Researcher: The target is DNA protection during starvation protein 1, from Blastopirellula.

Target sequence: MTDHGAVKELGKLLADFAVFYQKLRGYHWNVVGKDFFPLHAKFEELYVAAAESIDEIAERIRGLGGNPPCTLAEFLKLTTLVEDNSQASAEAMVANLHADMGKLNDHVKKVHTHAEEIGDTGTVIILEDFIVSLEKERWMLSSYLQT

Starting binder: FSHLSLEEKLELRKEIIKELHKIVKAIVDYLEKNFGKRGAKPQIYALFYISDQIVKEVDKVLGV

Computed backbone of the complex, before any changes:
Amino acid sequence: MTDHGAVKELGKLLADFAVFYQKLRGYHWNVVGKDFFPLHAKFEELYVAAAESIDEIAERIRGLGGNPPCTLAEFLKLTTLVEDNSQASAEAMVANLHADMGKLNDHVKKVHTHAEEIGDTGTVIILEDFIVSLEKERWMLSSYLQT
Amino acid sequence: FSHLSLEEKLELRKEIIKELHKIVKAIVDYLEKNFGKRGAKPQIYALFYISDQIVKEVDKVLGV
């Protein structure tokens, strides 16, 4: 009963953000090369933002009467993203994040559409902000990649 | 509302929710402008809860 609507969809989205968050932290720790200073700072900026998004999704699930997935095992089971052990070049790290942000944005848009259809206004408002932010950040990564 | 078909009730529901979204968004924007995103958080969460209850009541009244 309380699980109808967006709760299950938000749980899957939460898992994607959680894996994305950890990827960013790994890249922040392990990036090397001449772009170190700007990328080290940028990856931290991104994972701080991702942590805030994770909190917002989880708390919306609670506000809807649901229970968010909250273990790493659950996140790995639900996510559509692929982990990375941070052995890639700085450019490859950025390309991987760019691709992941595309997947995240597509996933956010799907949940947003469903939330609109069912009248879940709070979820709609939260996810509108995510779409704007992801598109902006993706443009910035494209500019680095020259794509 | 018993005189409306199911299709007419669902269309009316859609319009009501569309207007609710405009109102809630305007309030969110006002709160964030005046208190910042973090400072407005408790009020926004309360507003979202109220919005959820309004949709439940609309569904009850329409019989959907």

Modeller: Every structure and change in binding here is a computed prediction, not a laboratory measurement.

Researcher: Is P42E deleterious to binding?

Modeller: No, it is predicted to be neutral. Position 42 lies in the binder's second helix, and neither proline nor glutamate keeps up a contact with the target. The starting design remains the incumbent, the best so far, on which each step builds.

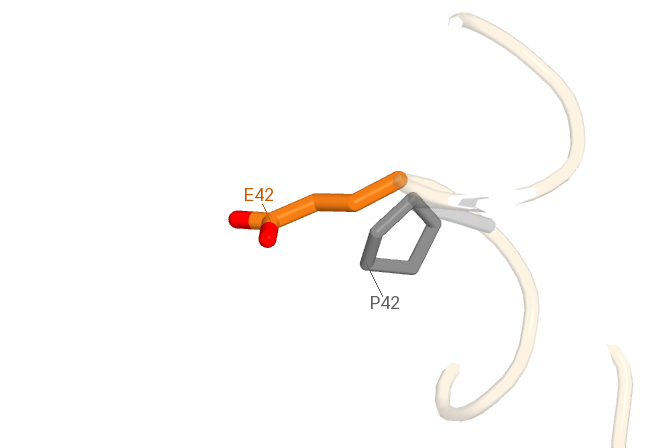
P42E, with no target residue near enough to draw; close-ups show old side chains in gray, new ones in orange and target residues in blue. These views use one predicted model apiece and draw its polar contacts as dashes; the text goes by what most predictions agree on, which may be fewer bonds.

Researcher: Do H21F and K25Q together reduce the binder's hold?

Modeller: Yes, the predicted hold is greatly reduced, and the variant cannot be placed reliably. In the binder's first helix, H21 rests against target T121, V124 and I125 and hydrogen-bonds to E128, while K25 only grazes target I125 and D129. Phenylalanine cannot make that hydrogen bond, and glutamine removes a positive charge near an acidic surface. Either could matter, and both are dropped.

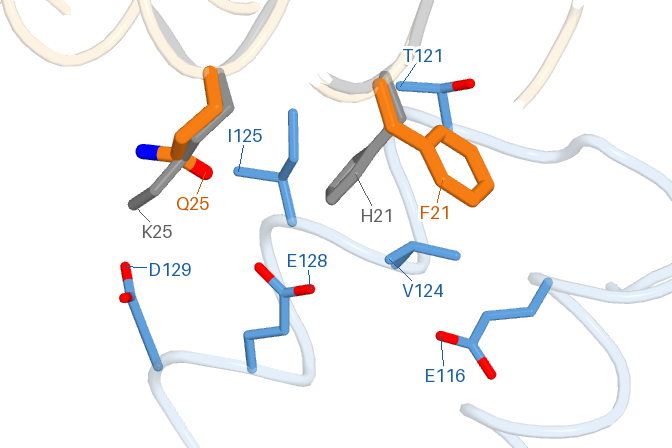
H21F and K25Q, overlaid on the earlier pose, with target T121, V124, I125, E128 and D129.

Researcher: Do F48D and S51A make a better or a worse binder?

Modeller: A much worse one in the prediction, with no dependable binding position. On the binder's second helix, F48 covers target G122, I125 and I126, whereas S51 just brushes target T121. Putting a charged aspartate on that nonpolar patch is the likelier problem, though this step does not separate the mutations.

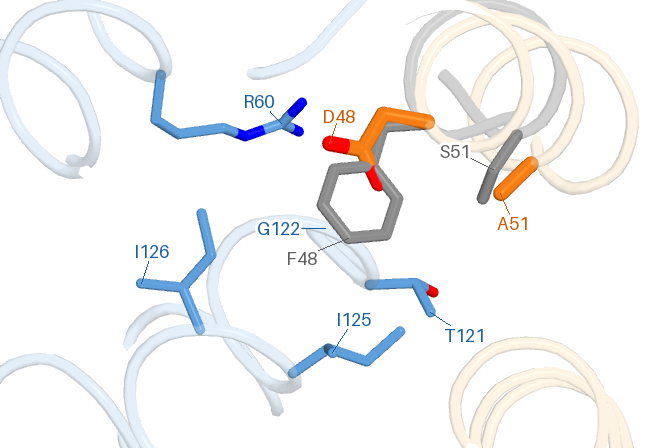
F48D and S51A with target R60, T121, G122, I125 and I126.

Researcher: Say what R13M and K37R do to the interaction.

Modeller: They are predicted to loosen it greatly, leaving the docking uncertain. Binder R13, in the first helix, hydrogen-bonds to the backbone of target I118, which methionine's side chain cannot replicate. Binder K37 sits in a loop at the fringe of target D129, and arginine preserves its charge. That makes R13M the stronger suspect.

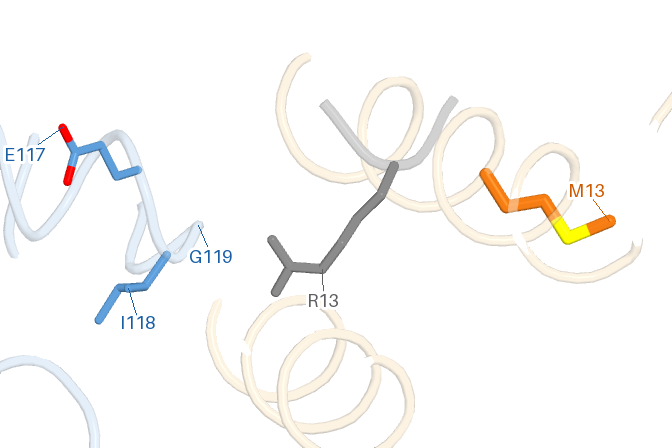
R13M, overlaid on the earlier pose, with target E117, I118 and G119.

Researcher: Is F48M on its own deleterious?

Modeller: Yes, strongly so in the model. Methionine still lies against target G122 and I126 and reaches R60, but loses phenylalanine's contact with I125. A flexible chain probably covers this patch less well than a broad, rigid ring. The binder keeps F48.

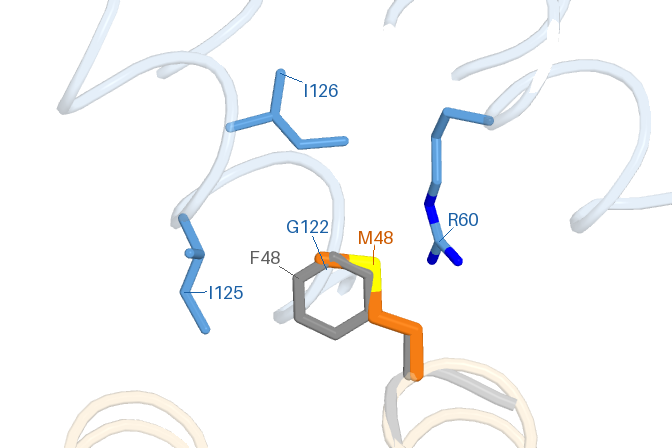
F48M with target R60, G122, I125 and I126.

Researcher: Do L20H and E32K weaken the hold?

Modeller: No, the predicted hold becomes firmer. Both are in the binder's first helix. Histidine settles against target T121, which leucine only skimmed, and lysine forms a salt bridge with target D129, where glutamate had put like charges together. Binder I17 eases away from target G119. Turning repulsion into attraction is a plausible source of the gain, but the histidine may contribute too. This pair makes the new incumbent.

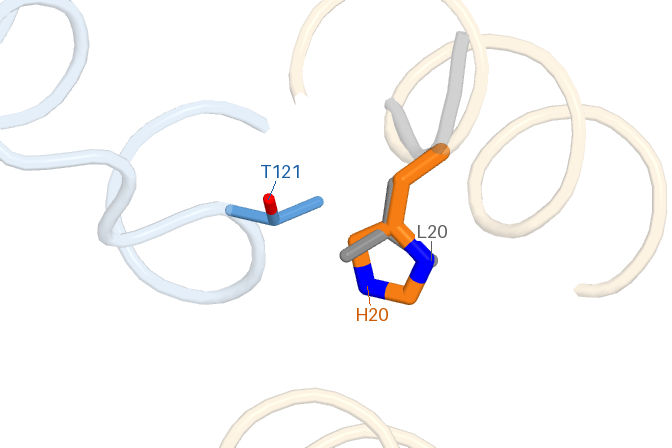
L20H with target T121.

Researcher: Is the binder better or worse with I17A and K32E?

Modeller: Worse, by prediction. Glutamate at binder position 32 trades the salt bridge with target D129 for the earlier repulsion. Alanine at 17, in the same helix, gives up isoleucine's light touch on target G119 and T121. This fits a preference for positive charge at 32, although the shortened side chain may share the cost.

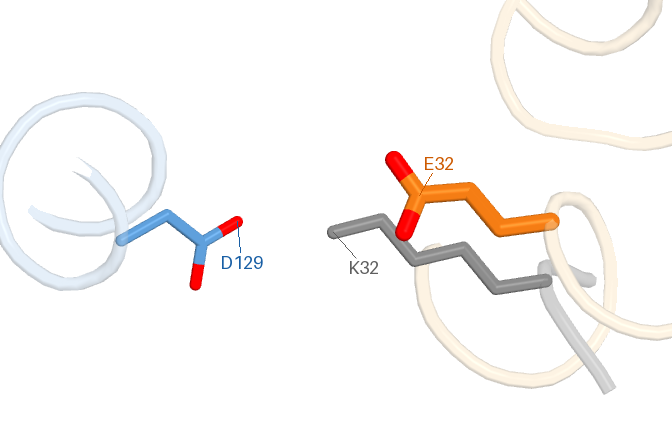
K32E with target D129.

Researcher: What do R13F and V55L do to the interaction?

Modeller: They loosen it sharply in the model, and no trustworthy arrangement emerges. Phenylalanine cannot supply binder R13's hydrogen bond to the target's I118 backbone. Binder V55, on the second helix, only just reaches target G119, and leucine adds bulk there. R13 again looks important, but again it does not change alone.

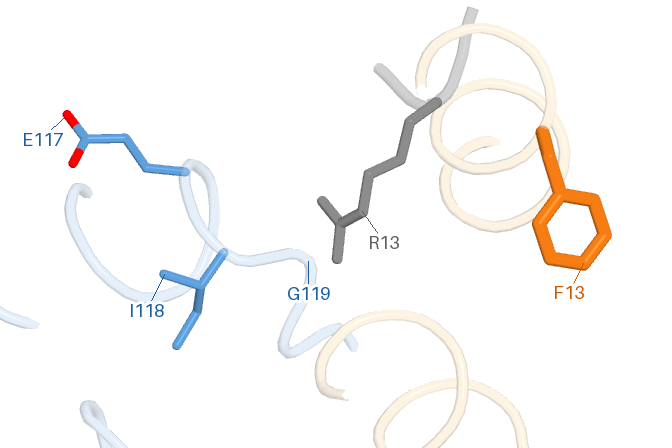
R13F, overlaid on the earlier pose, with target E117, I118 and G119.

Researcher: Are S51A and D52E deleterious?

Modeller: Yes, the predicted loss is large. Binder D52, on the second helix, forms a salt bridge with target R60 despite lying near the target's acidic D120. Glutamate loses that bridge and merely grazes target L64, while alanine at 51 brushes target T121 as serine did. Binder I17 regains target G119, but R13 loses its hydrogen bond. The longer acid may fit poorly, so that keeping the charge is not enough, though S51A cannot be cleared.

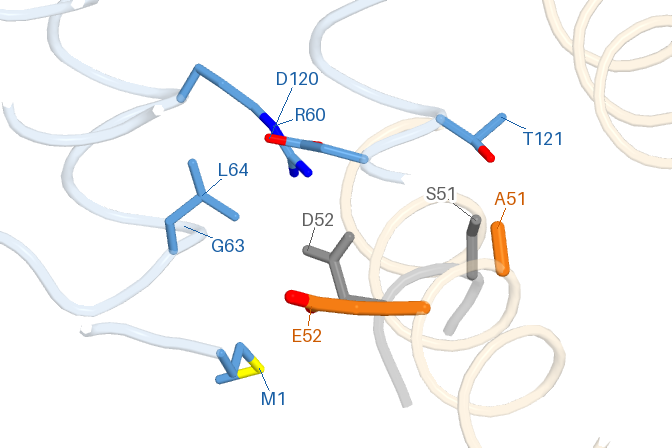
D52E and S51A with target R60, G63, L64, D120 and T121.

Researcher: Does V28L reduce the hold?

Modeller: Yes, the computed hold is reduced. Valine on the binder's first helix sits snugly against target I125, whereas leucine, though larger, hardly meets it. A new salt bridge from binder K37 to target E56 does not compensate. Valine's compact, branched shape seems to suit the spot better, so it stays.

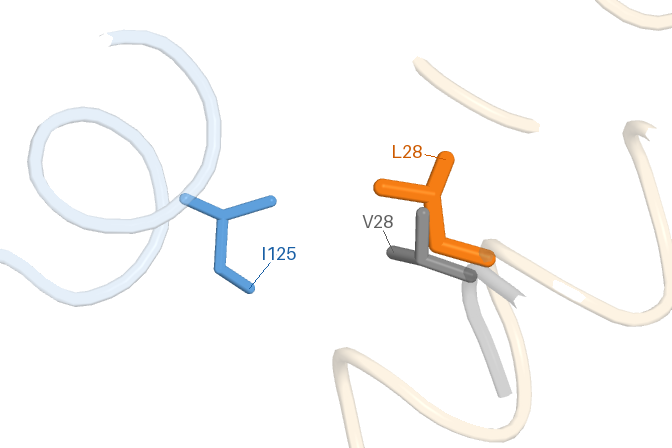
V28L with target I125.

Researcher: Does R38K give a better or a worse binder?

Modeller: Neither; the predictions are comparable. This binder loop residue makes only glancing contact with target E52, as arginine or lysine, and the charge is unchanged. The incumbent stands.

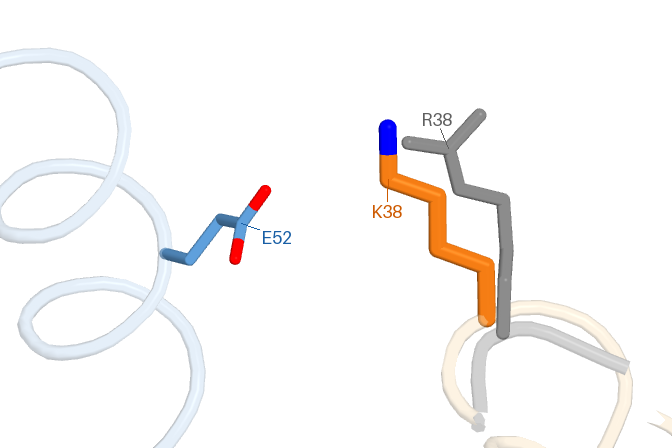
R38K with target E52.

Researcher: Say what R13I and F48Q do to the interaction.

Modeller: They loosen the modelled interaction so much that the binder has no reliable placement. Isoleucine cannot hydrogen-bond to the target's I118 backbone as R13 does, and glutamine puts a polar group where the ring covers target G122, I125 and I126. Either loss might be enough.

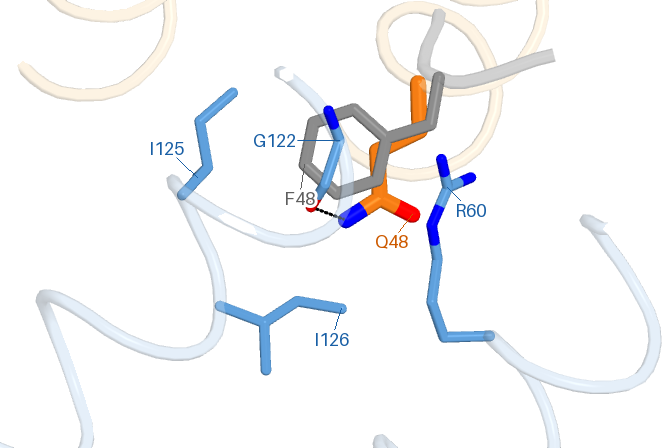
F48Q with target R60, G122, I125 and I126.

Researcher: Is R38I deleterious?

Modeller: No, it comes out neutral in the prediction. Isoleucine gives up arginine's faint contact with target E52, and neighbouring binder K37 forms a salt bridge with that glutamate, perhaps covering for it. The mutation is not carried forward.

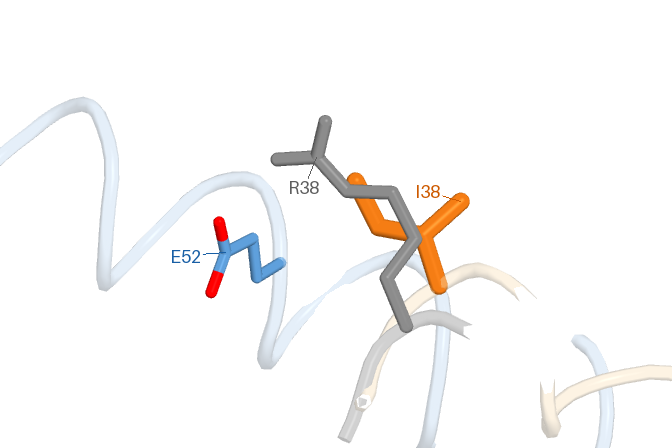
R38I with target E52.

Researcher: Does H21K lessen the binder's hold?

Modeller: No, the hold is predicted to become firmer. Lysine preserves histidine's contacts with target T121, V124 and I125, and replaces the hydrogen bond to E128 with a salt bridge. Binder I17 also returns to target G119. Lysine seems to suit both needs here, its hydrocarbon stem lying along the target helix while its charged tip meets the acid. Phenylalanine, tried earlier, offers only the nonpolar part. H21K joins the incumbent.

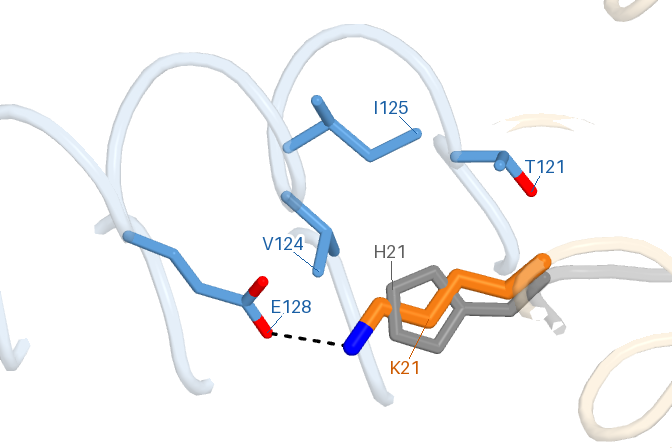
H21K with target T121, V124, I125 and E128.

Researcher: On this incumbent, does R38K make the binder better or worse?

Modeller: Neither; predicted binding stays comparable. Binder R38 now has a salt bridge with target E52, which lysine does not maintain, and binder I17 slips off target G119. Those losses bring no clear penalty, and arginine stays.

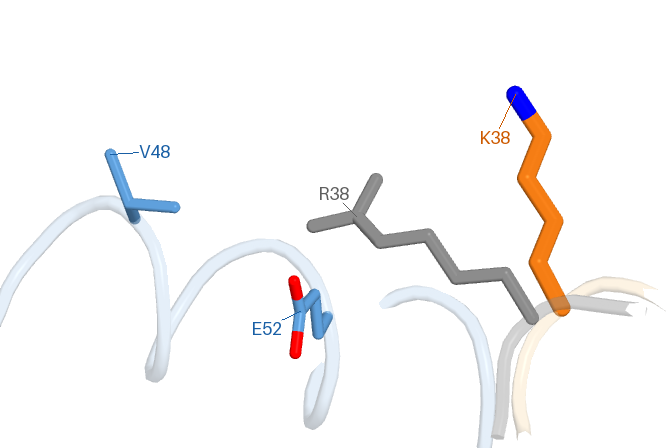
R38K with target V48 and E52.

Researcher: What does R38L do to the interaction?

Modeller: Nothing notable; the modelled interaction holds. Leucine removes the charge and the bridge to target E52, and finds no lasting contact of its own. That bridge appears dispensable, perhaps because an ion pair on a loop is easily replaced by water. The incumbent is unchanged.

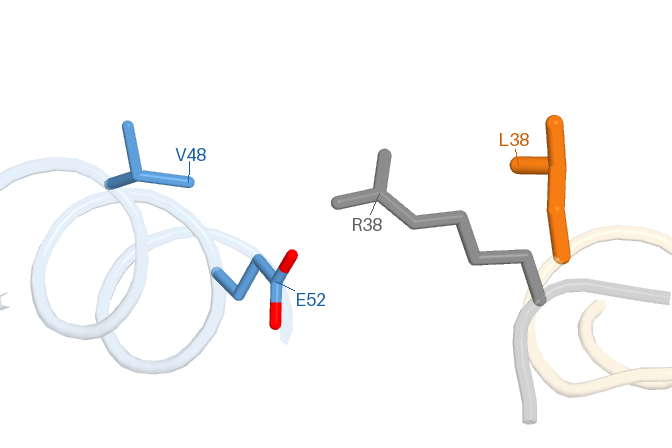
R38L with target V48 and E52.

Researcher: Are K25M and V55Y deleterious?

Modeller: Yes, severely, according to the prediction. Methionine at binder position 25 keeps lysine's contact with target I125 but lacks its charge. Tyrosine at 55 presses against target T2 and G119, where valine only skirted G119 and T121. Meanwhile binder K21 loses target I125, and R38 loses its bridge. The bulky ring may nudge the binder out of place, though the missing charge could also matter.

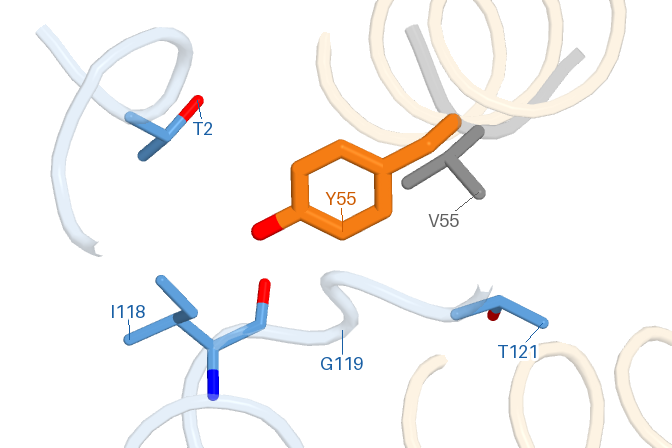
V55Y with target T2, I118, G119 and T121.

Researcher: Does F48M reduce the hold of the present incumbent?

Modeller: Yes, the predicted hold is reduced, though less drastically than in the starting design. This time methionine meets target G122, I125 and I126, just as phenylalanine does. Binder K25 gains a salt bridge with target D129, and R38 loses its bridge to target E52. The contacts alone do not explain the drop, but both backgrounds point to a preference for the ring.

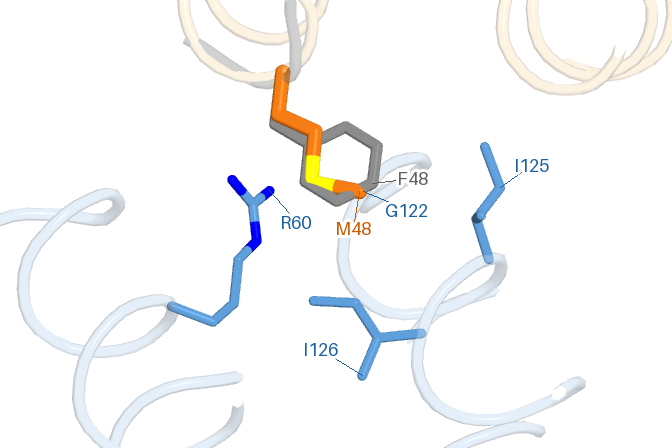
F48M with target R60, G122, I125 and I126.

Researcher: Do Y45N and Y49W make a better or a worse binder?

Modeller: A better one, as predicted. Both lie in the binder's second helix. Asparagine keeps tyrosine's hydrogen bond to target E59 while giving up the ring's packing against it. Tryptophan at 49 touches target G63 as lightly as tyrosine did. No added contact accounts for the gain, and neither mutation can be credited alone. Both enter the incumbent.

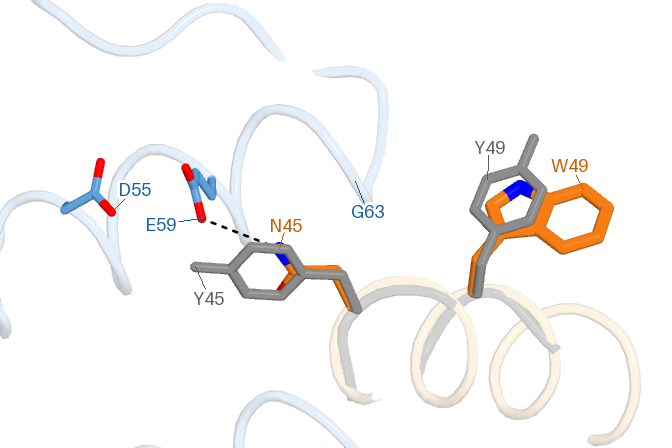
Y45N and Y49W with target D55, E59 and G63.

Researcher: Which design is the best overall?

Modeller: This incumbent, carrying L20H, H21K, E32K, Y45N and Y49W. It is predicted to bind far better than the starting design, and its modelled interface is a confident one.

Final binder: FSHLSLEEKLELRKEIIKEHKKIVKAIVDYLKKNFGKRGAKPQINALFWISDQIVKEVDKVLGV

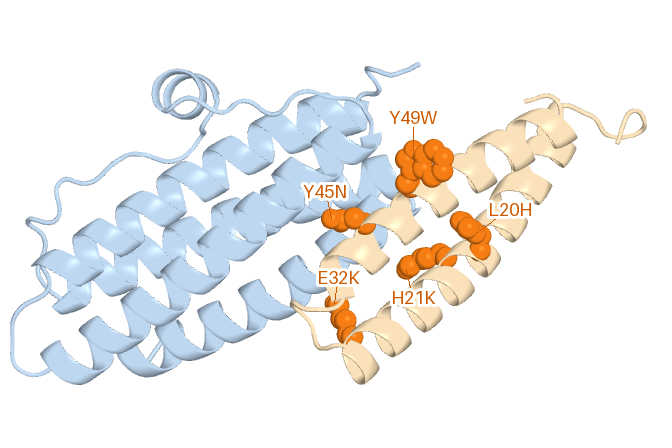
The final complex, with the target in pale blue, the binder in pale orange and side chains that differ from the start as orange spheres.

Researcher: What does this target want from a binder?

Modeller: The predictions favor close cover of the target surface formed by T121, G122, V124, I125 and I126, with positive charges facing the acids around it. On the binder, that means phenylalanine at 48, valine at 28 rather than leucine, and lysine at 21, which combines packing with a bridge to target E128. Those preferences rest on single mutations. Binder V24 also lies on this surface but is untested.

With less certainty, because they come from paired mutations, the predictions favor binder K32 opposite target D129, H20 against target T121, R13 at the target's I118 backbone, and the short acid D52 opposite target R60. Binder N45 and W49 are favored as a pair, with N45 hydrogen-bonding to target E59. Binder K41, also untested, bridges target D55 and E59.

The predictions argue against replacing the ring at binder position 48, putting an acid at 32, lengthening the acid at 52 or removing the arginine at 13. Larger side chains at 55 also appear only in variants with much weaker predicted binding. Binder positions 38 and 42 tolerate the substitutions tried, with no predicted gain.